The binder covers a largely nonpolar, mostly helical surface of the DNA-binding transcriptional repressor PuuR from Hungatella, or possibly of one domain of it. It is a 73-residue minibinder that meets this surface with its first two helices and the loops that follow them. All structures and outcomes described here come from modelling, and none has been checked by experiment.

Target sequence: MSDFSVIGRIDELCKIRGWSRYKLSQQSGVSMSTIANLYKRTDMPTIPTLMSLCDAFGISLAQFFAPDEYLTLSEEQKNVLKLWDSLNIEGKTLAMTYLKGLARK

Starting binder sequence: SRRRRRGGDDDERRRQQAALLMALRLLLAEPISNRALVRVLDRLRANGYDVDAVIDDEDAEFARTFRRRLRAA

A model of the two together, with the target as the first chain:
């Protein structure tokens, strides 16, 4: 048995949220029969099913498969955080306003 | 040809590979480390998902990016 189980991860995420199988079905749109088959460990979920479950949990595929591997920031992202940490409160406010302007919707 | 098709199994495999390609594209767009990327791919493999059919495509820029990150891990 591998050190990671897709079914075990699904069960863990449901337990954190207090979700029954029925609640999982309602939130994900995945049928009860599909969920039952997952728990019997007879079928691995298809990728679309897995993505529907992740969407219901509010997490990404990376967060599903690597919850203990914190996303390591790129060097560019690390440099941004170093700059951020060097700013006083006023500087952080200005920087955030500027970033929001660049990302405008 | 019809000789190389086994009906539902071949169509299902193609659908699963297409869905896996989309999932891996989303994964590559996430701000995750090369180490985390390797871990995700290893766990997909261990659970029966054929990631290598997608990643080993010599002609796809996406697949080359994946392979580059895996080598750097």
């Amino acid at each position: 048995m591998s050190d990671f189980s897709v079914i075990g991860r699904i069960d863990e995420l449901c337990k954190i949220r207090g979700w029954s199988r029925y609640k999982l079905s309602q939130q994900s749109g995945v049928s009860m029969s599909t969920i039952a088959n997952l728990y019997k460990r007879t079928d691995m979920p298809t990728i679309p099913t897995l993505m529907s479950l992740c969407d219901a949990f509010g997490i990404s595929l990376a967060q599903f498969f690597a919850p203990d591997e914190y996303l390591t920031l790129s060097e560019e992202q690390k440099n941004v955080l170093k700059l951020w940490d060097s700013l006083n409160i006023e500087g952080k406010t200005l920087a955030m306003t500027y970033l929001k302007g660049l990302a405008r919707k | 040809s019809r000789r190389r098709r086994r009906g539902g199994d071949d169509d299902e495999r193609r659908r699963q590979q297409a869905a896996l390609l989309m999932a891996l594209r989303l994964l590559l767009a996430e701000p995750i480390s090369n180490r985390a990327l390797v871990r995700v791919l290893d766990r997909l493999r261990a659970n029966g998902y054929d990631v290598d059919a997608v990643i080993d495509d010599e002609d796809a820029e996406f697949a080359r990016t994946f392979r580059r990150r895996l080598r750097a891990a």

At the outset, the binder's helix 1 lies against target Ile47, Pro48 and Ala62, while helix 2 covers target Phe65 and forms salt bridges with Glu69. Each variant is compared with the parent sequence, the best design up to that point. Substitutions always refer to the binder.

A19V+R43I is predicted to weaken binding sharply. Val19 in helix 1 touches target Ile47 and Pro48, as alanine does. Ile43 in helix 2 still packs against target Phe4 and Phe65, but cannot make arginine's hydrogen bond to the Phe65 backbone, and binder Asn47 loses target Val6. The missing bond is a plausible cause, though crowding at position 19 may contribute.

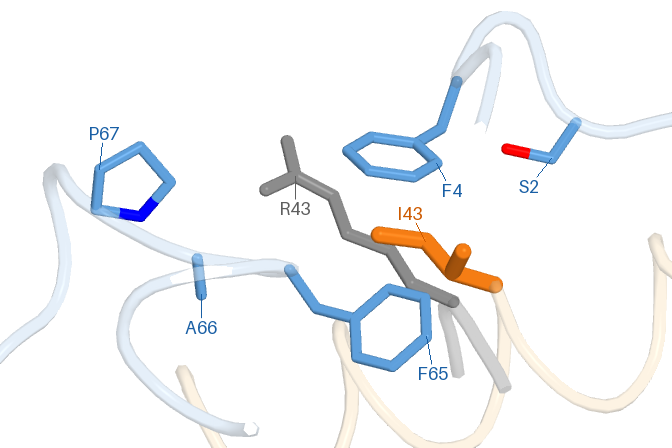
R43I beside target Phe4, Phe65 and Ala66, with the old side chain gray, the new one orange and target residues blue. In every panel, a dashed line is a polar contact in that particular model; only those that persist from model to model count as bonds in the text.

Q16E+V40T+A46G is predicted to be beneficial and becomes the parent sequence. Gln16 in helix 1 has no steady contact, whereas Glu16 packs against target Thr46 and Ile47 and hydrogen-bonds to the Ile47 backbone. Ile47 begins a helix, where a free backbone NH would suit a carboxylate. In helix 2, Thr40 keeps valine's contact with target Phe65, and position 46 still only grazes target Ser2. Glu16 is the likeliest source of the gain, but it is not tested alone.

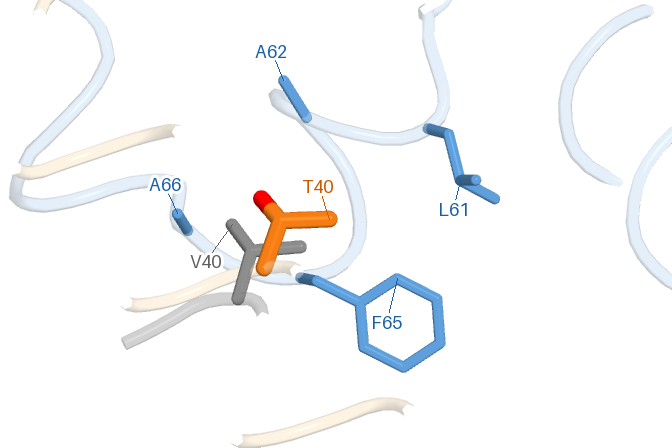
V40T near target Leu61, Ala62 and Phe65.

With A19E+L20R+S33W, predicted affinity decreases greatly, and the binder cannot be placed reliably. In the parent sequence, Ala19 and Leu20 cover target Ile47, with Ala19 also on Pro48, while loop residue Ser33 merely brushes Glu69. Two charges against that nonpolar patch are probably costly.

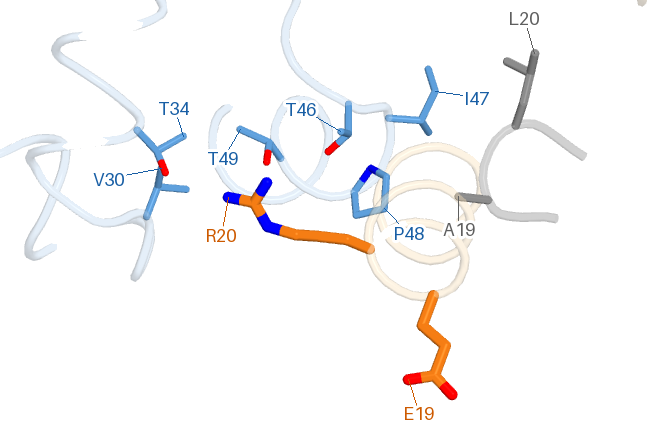
L20R and A19E, overlaid on the earlier design's pose, near target Thr46, Ile47 and Pro48.

E16I+A19M+L44I is far inferior by the score, with no dependable binding mode. Isoleucine cannot reproduce the Glu16 hydrogen bond, methionine needs more room than Ala19 beside target Pro48, and branching at position 44 may disturb leucine's fit against target Phe65.

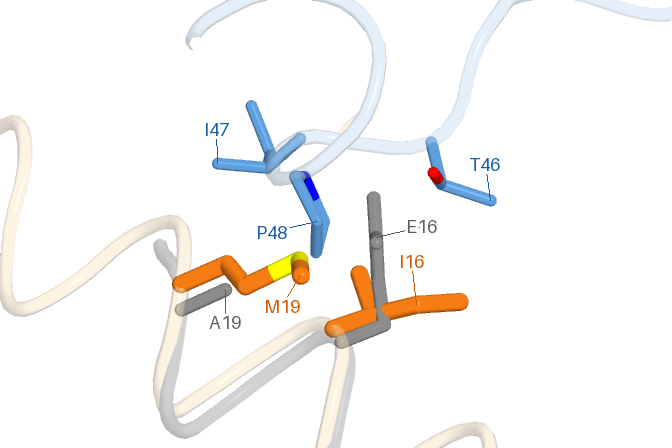
A19M and E16I, superimposed on the earlier pose, beside target Thr46, Ile47 and Pro48.

E16V+R43S+N47D is predicted to be strongly deleterious and leaves the binder's position uncertain. It replaces the side chains that hydrogen-bond to the target backbone at Ile47, Phe65 and Phe4, respectively. Valine cannot bond, serine is probably too short, and aspartate lacks asparagine's donor group.

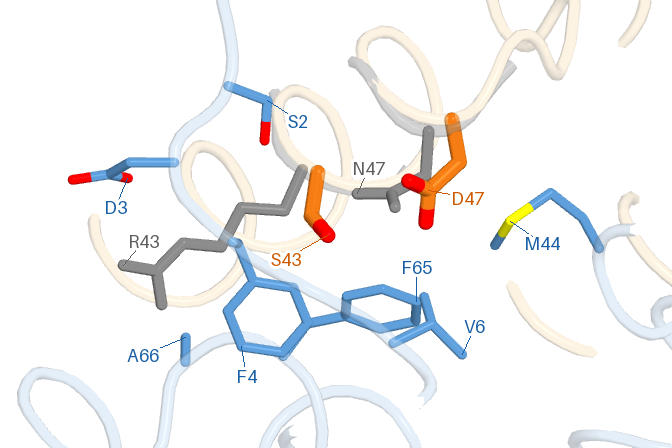
N47D and R43S, set on the earlier pose, near target Phe4, Val6, Met44 and Phe65.

Predicted affinity decreases steeply for R39L+T40H+Y49V, which yields no trustworthy complex. Leucine cannot replace the salt bridge from Arg39 to target Glu69, and histidine is bulkier than Thr40 against target Phe65. Valine lacks the reach and hydroxyl of loop residue Tyr49, which lies on target Met44 and Ile47 and bonds to the Pro45 backbone.

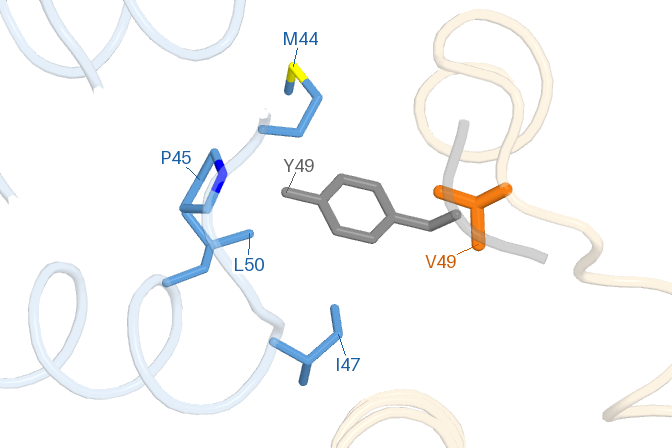
Y49V, placed on the earlier pose, beside target Met44, Pro45, Ile47 and Leu50.

A19G+A36V is predicted to strengthen binding, and both substitutions enter the parent sequence. In helix 2, Val36 keeps alanine's contact with target Glu69 and also reaches Tyr70, to which binder Glu30 gains a hydrogen bond. Gly19 only skims target Ile47, Pro48 and Met51, giving up alanine's packing. Better coverage of Tyr70 may explain the gain, although a smaller residue at 19 could also help the binder settle.

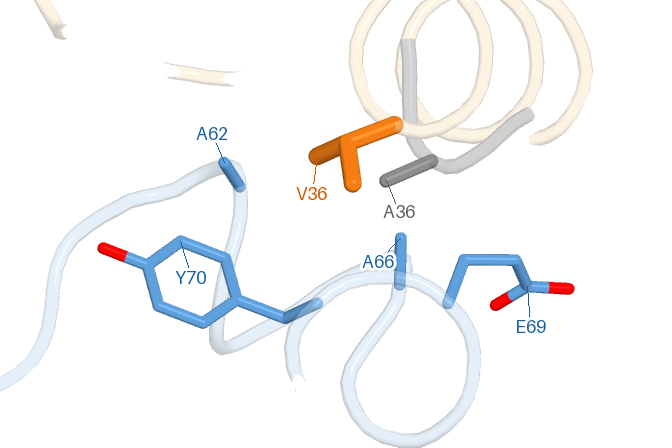
A36V near target Ala66, Glu69 and Tyr70.

E16Q+V36A+L37G is predicted to weaken binding considerably. Gln16 loses the bond to target Ile47 and just brushes Thr46, while Ala36 no longer reaches target Tyr70. Position 37 has no steady contact either way, but glycine may destabilize helix 2, so the two reversions need not account for the whole loss.

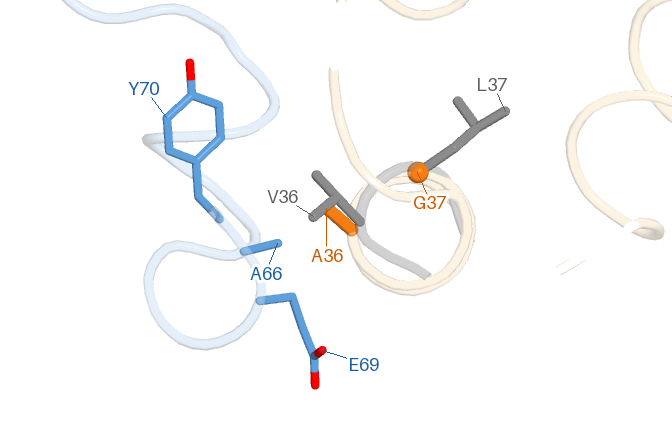
V36A and L37G, with the old binder overlaid on the new pose, near target Ala66, Glu69 and Tyr70.

E16D+N47V+T65R is inferior by the score. Asp16 loses glutamate's contacts, suggesting that charge without reach is insufficient. Val47 keeps target Val6 but gives up asparagine's contact with Met44 and its bond to the Phe4 backbone. Binder Tyr49 picks up target Leu50, and position 65 in helix 4 makes no lasting contact before or after.

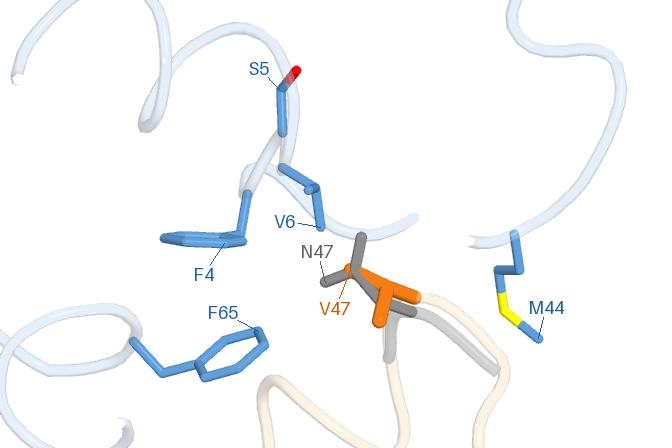
N47V near target Phe4, Val6 and Met44.

For E30H+R35H, predicted affinity decreases markedly. Loop residue Glu30 hydrogen-bonds to target Ser60 and Tyr70, but His30 holds neither, and binder Ile32 also loses Tyr70. His35 packs against target Glu69, which Arg35 only grazes in the parent sequence, yet this apparently cannot offset the loop's losses.

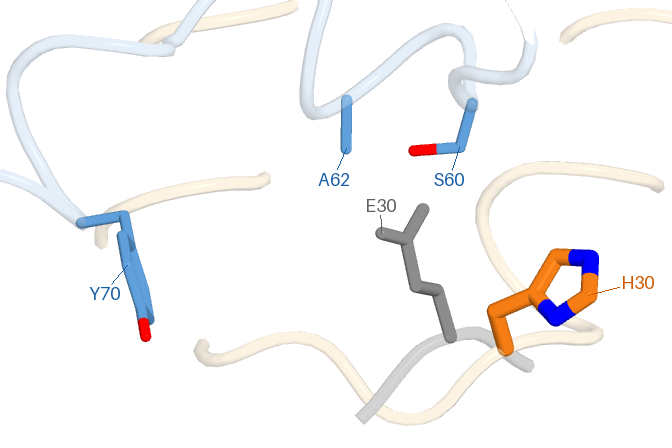
E30H beside target Ser60, Ala62 and Tyr70.

R43H+N47R+Y49K is predicted to be highly deleterious, and no reliable pose emerges. Arg43 by now forms a salt bridge with target Glu69 as well as its backbone bond, a span histidine is unlikely to cover. The other substitutions bring long, charged side chains to the nonpolar area around target Val6, Met44 and Ile47.

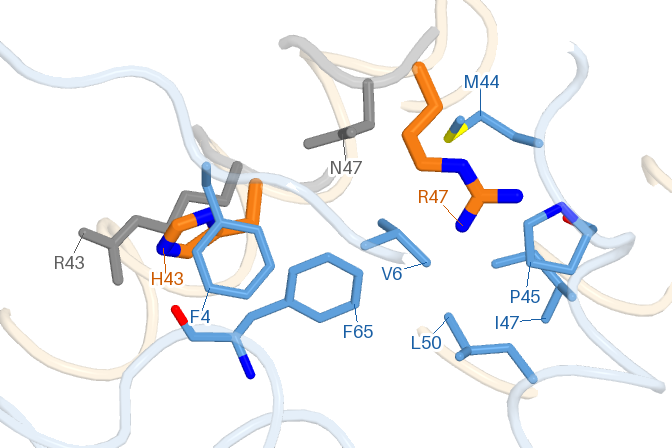
R43H and N47R, overlaid on the earlier pose, near target Phe4, Val6, Met44 and Phe65.

E16K+R43L is predicted to weaken binding severely, with the docking left unresolved. Lysine puts a positive donor where Glu16 appears to accept a bond from target Ile47. Leucine might pack on target Phe4 and Phe65, but can make neither polar interaction of Arg43.

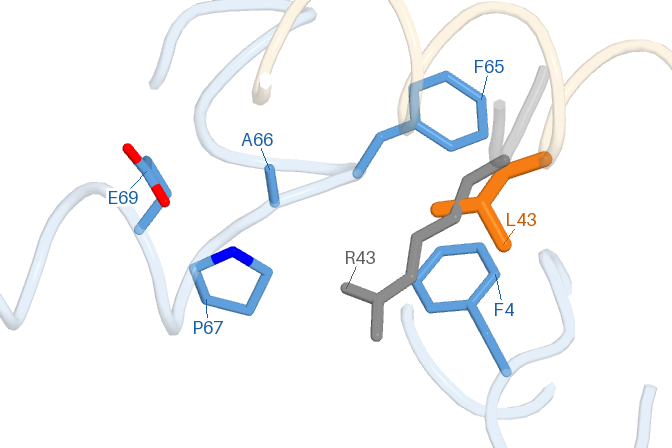
R43L beside target Phe4, Phe65 and Glu69.

By the score, L20Q+E30Y+R35N is much inferior, and its placement is uncertain. Glutamine makes the Leu20 contact with target Ile47 polar, and tyrosine swaps the carboxylate bridging target Ser60 and Tyr70 for a bulky ring. Arg35 has only glancing contacts to lose, so its replacement may matter less.

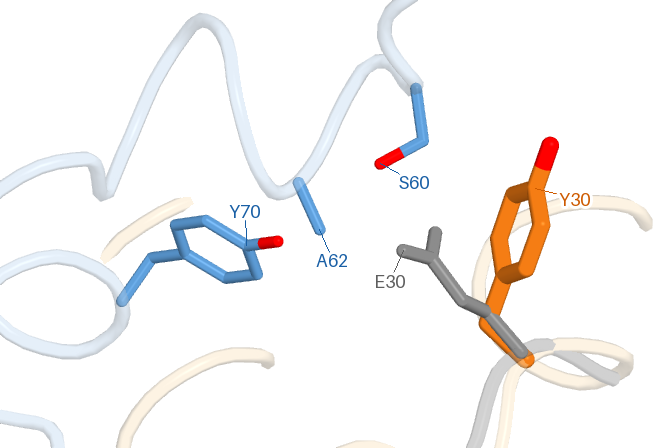
E30Y near target Ser60, Ala62 and Tyr70.

E30T+R39D brings a large decrease in predicted affinity and no convincing complex. Threonine is probably too short for the Glu30 hydrogen bonds, while aspartate replaces the Arg39 salt bridge with a charge likely to repel target Glu69.

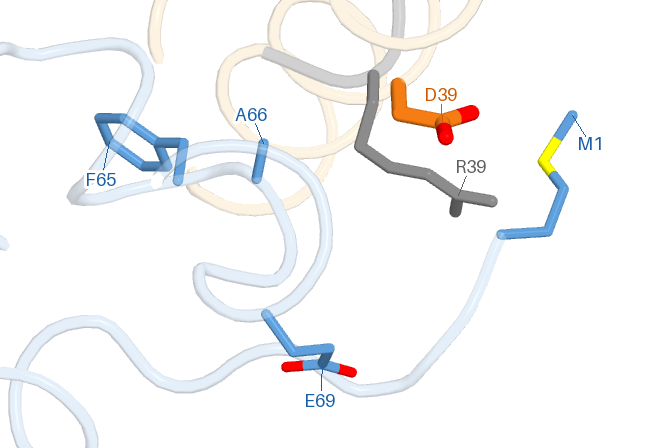
R39D near target Phe65, Ala66 and Glu69.

R43H+L44I+Y49S is predicted to be very deleterious, with no well-defined binding mode. It alters both Arg43 and Leu44 on target Phe65 and removes the Tyr49 ring from target Met44 and Ile47. Serine keeps a hydroxyl, but probably cannot bring it to the target's Pro45 backbone.

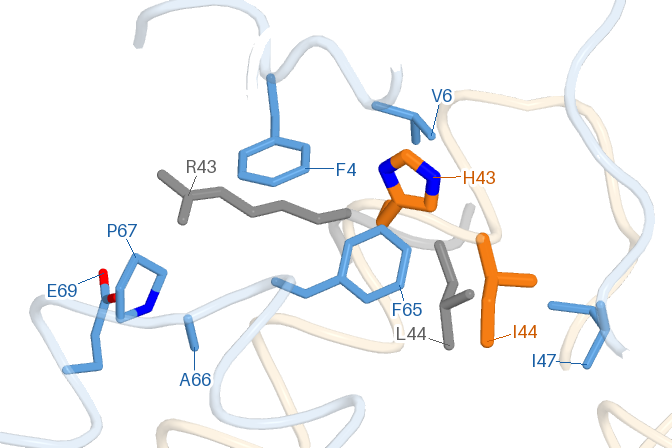
R43H and L44I, superimposed on the earlier pose, near target Phe4, Phe65 and Glu69.

E16N+R39N+L44V is predicted to weaken binding substantially. Asn16 keeps the backbone bond to target Ile47 but packs only on Thr46. Asn39 trades the salt bridge to target Glu69 for a hydrogen bond and loses Ala66. Val44 still touches target Phe65, while binder Glu30 loses its bond to Tyr70. Shorter, neutral partners seem to be poor stand-ins for the charged ones.

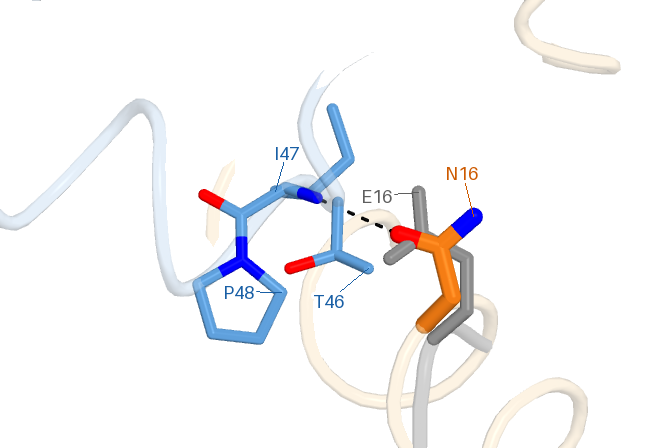
E16N beside target Thr46, Ile47 and Pro48.

The best design carries Q16E+A19G+A36V+V40T+A46G. It is far superior to the starting binder by the score, and its interface is predicted with confidence.

Final binder sequence: SRRRRRGGDDDERRREQAGLLMALRLLLAEPISNRVLVRTLDRLRGNGYDVDAVIDDEDAEFARTFRRRLRAA

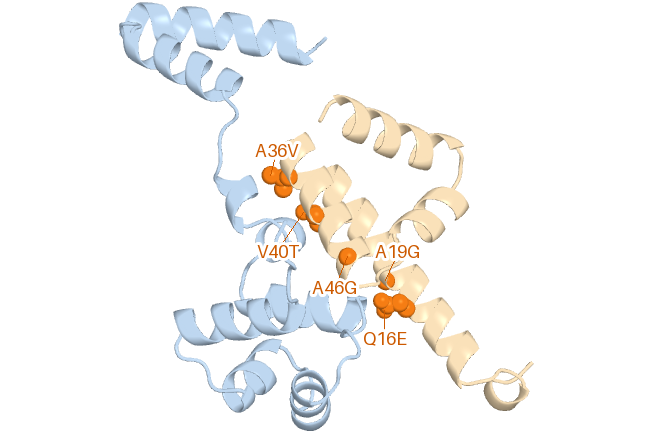
The final complex, with the target pale blue, the binder pale orange and side chains that differ from the start as orange spheres.

The predictions favor nonpolar packing edged by well-placed polar side chains, though every variant combines substitutions, so individual preferences are inferred. Around target Ile47, they favor binder Glu16 for the backbone bond, Leu20 for packing, a very small residue at 19, and Tyr49 reaching the Pro45 backbone. Around target Phe65, they favor a compact residue at 40 and Leu44, with Arg43 and Asn47 bonding to the backbone of target Phe65 and Phe4. Target Glu69 is best met by arginines at 39 and 43, and target Tyr70 by Val36 and Glu30, which also holds Ser60. Binder Leu27 and Ile32 cover target Ala62 but are never varied. The predictions disfavor bulk at 19, charge at 19 or 20, an acid facing target Glu69, and shortening or removing the side chains that reach the target's backbone.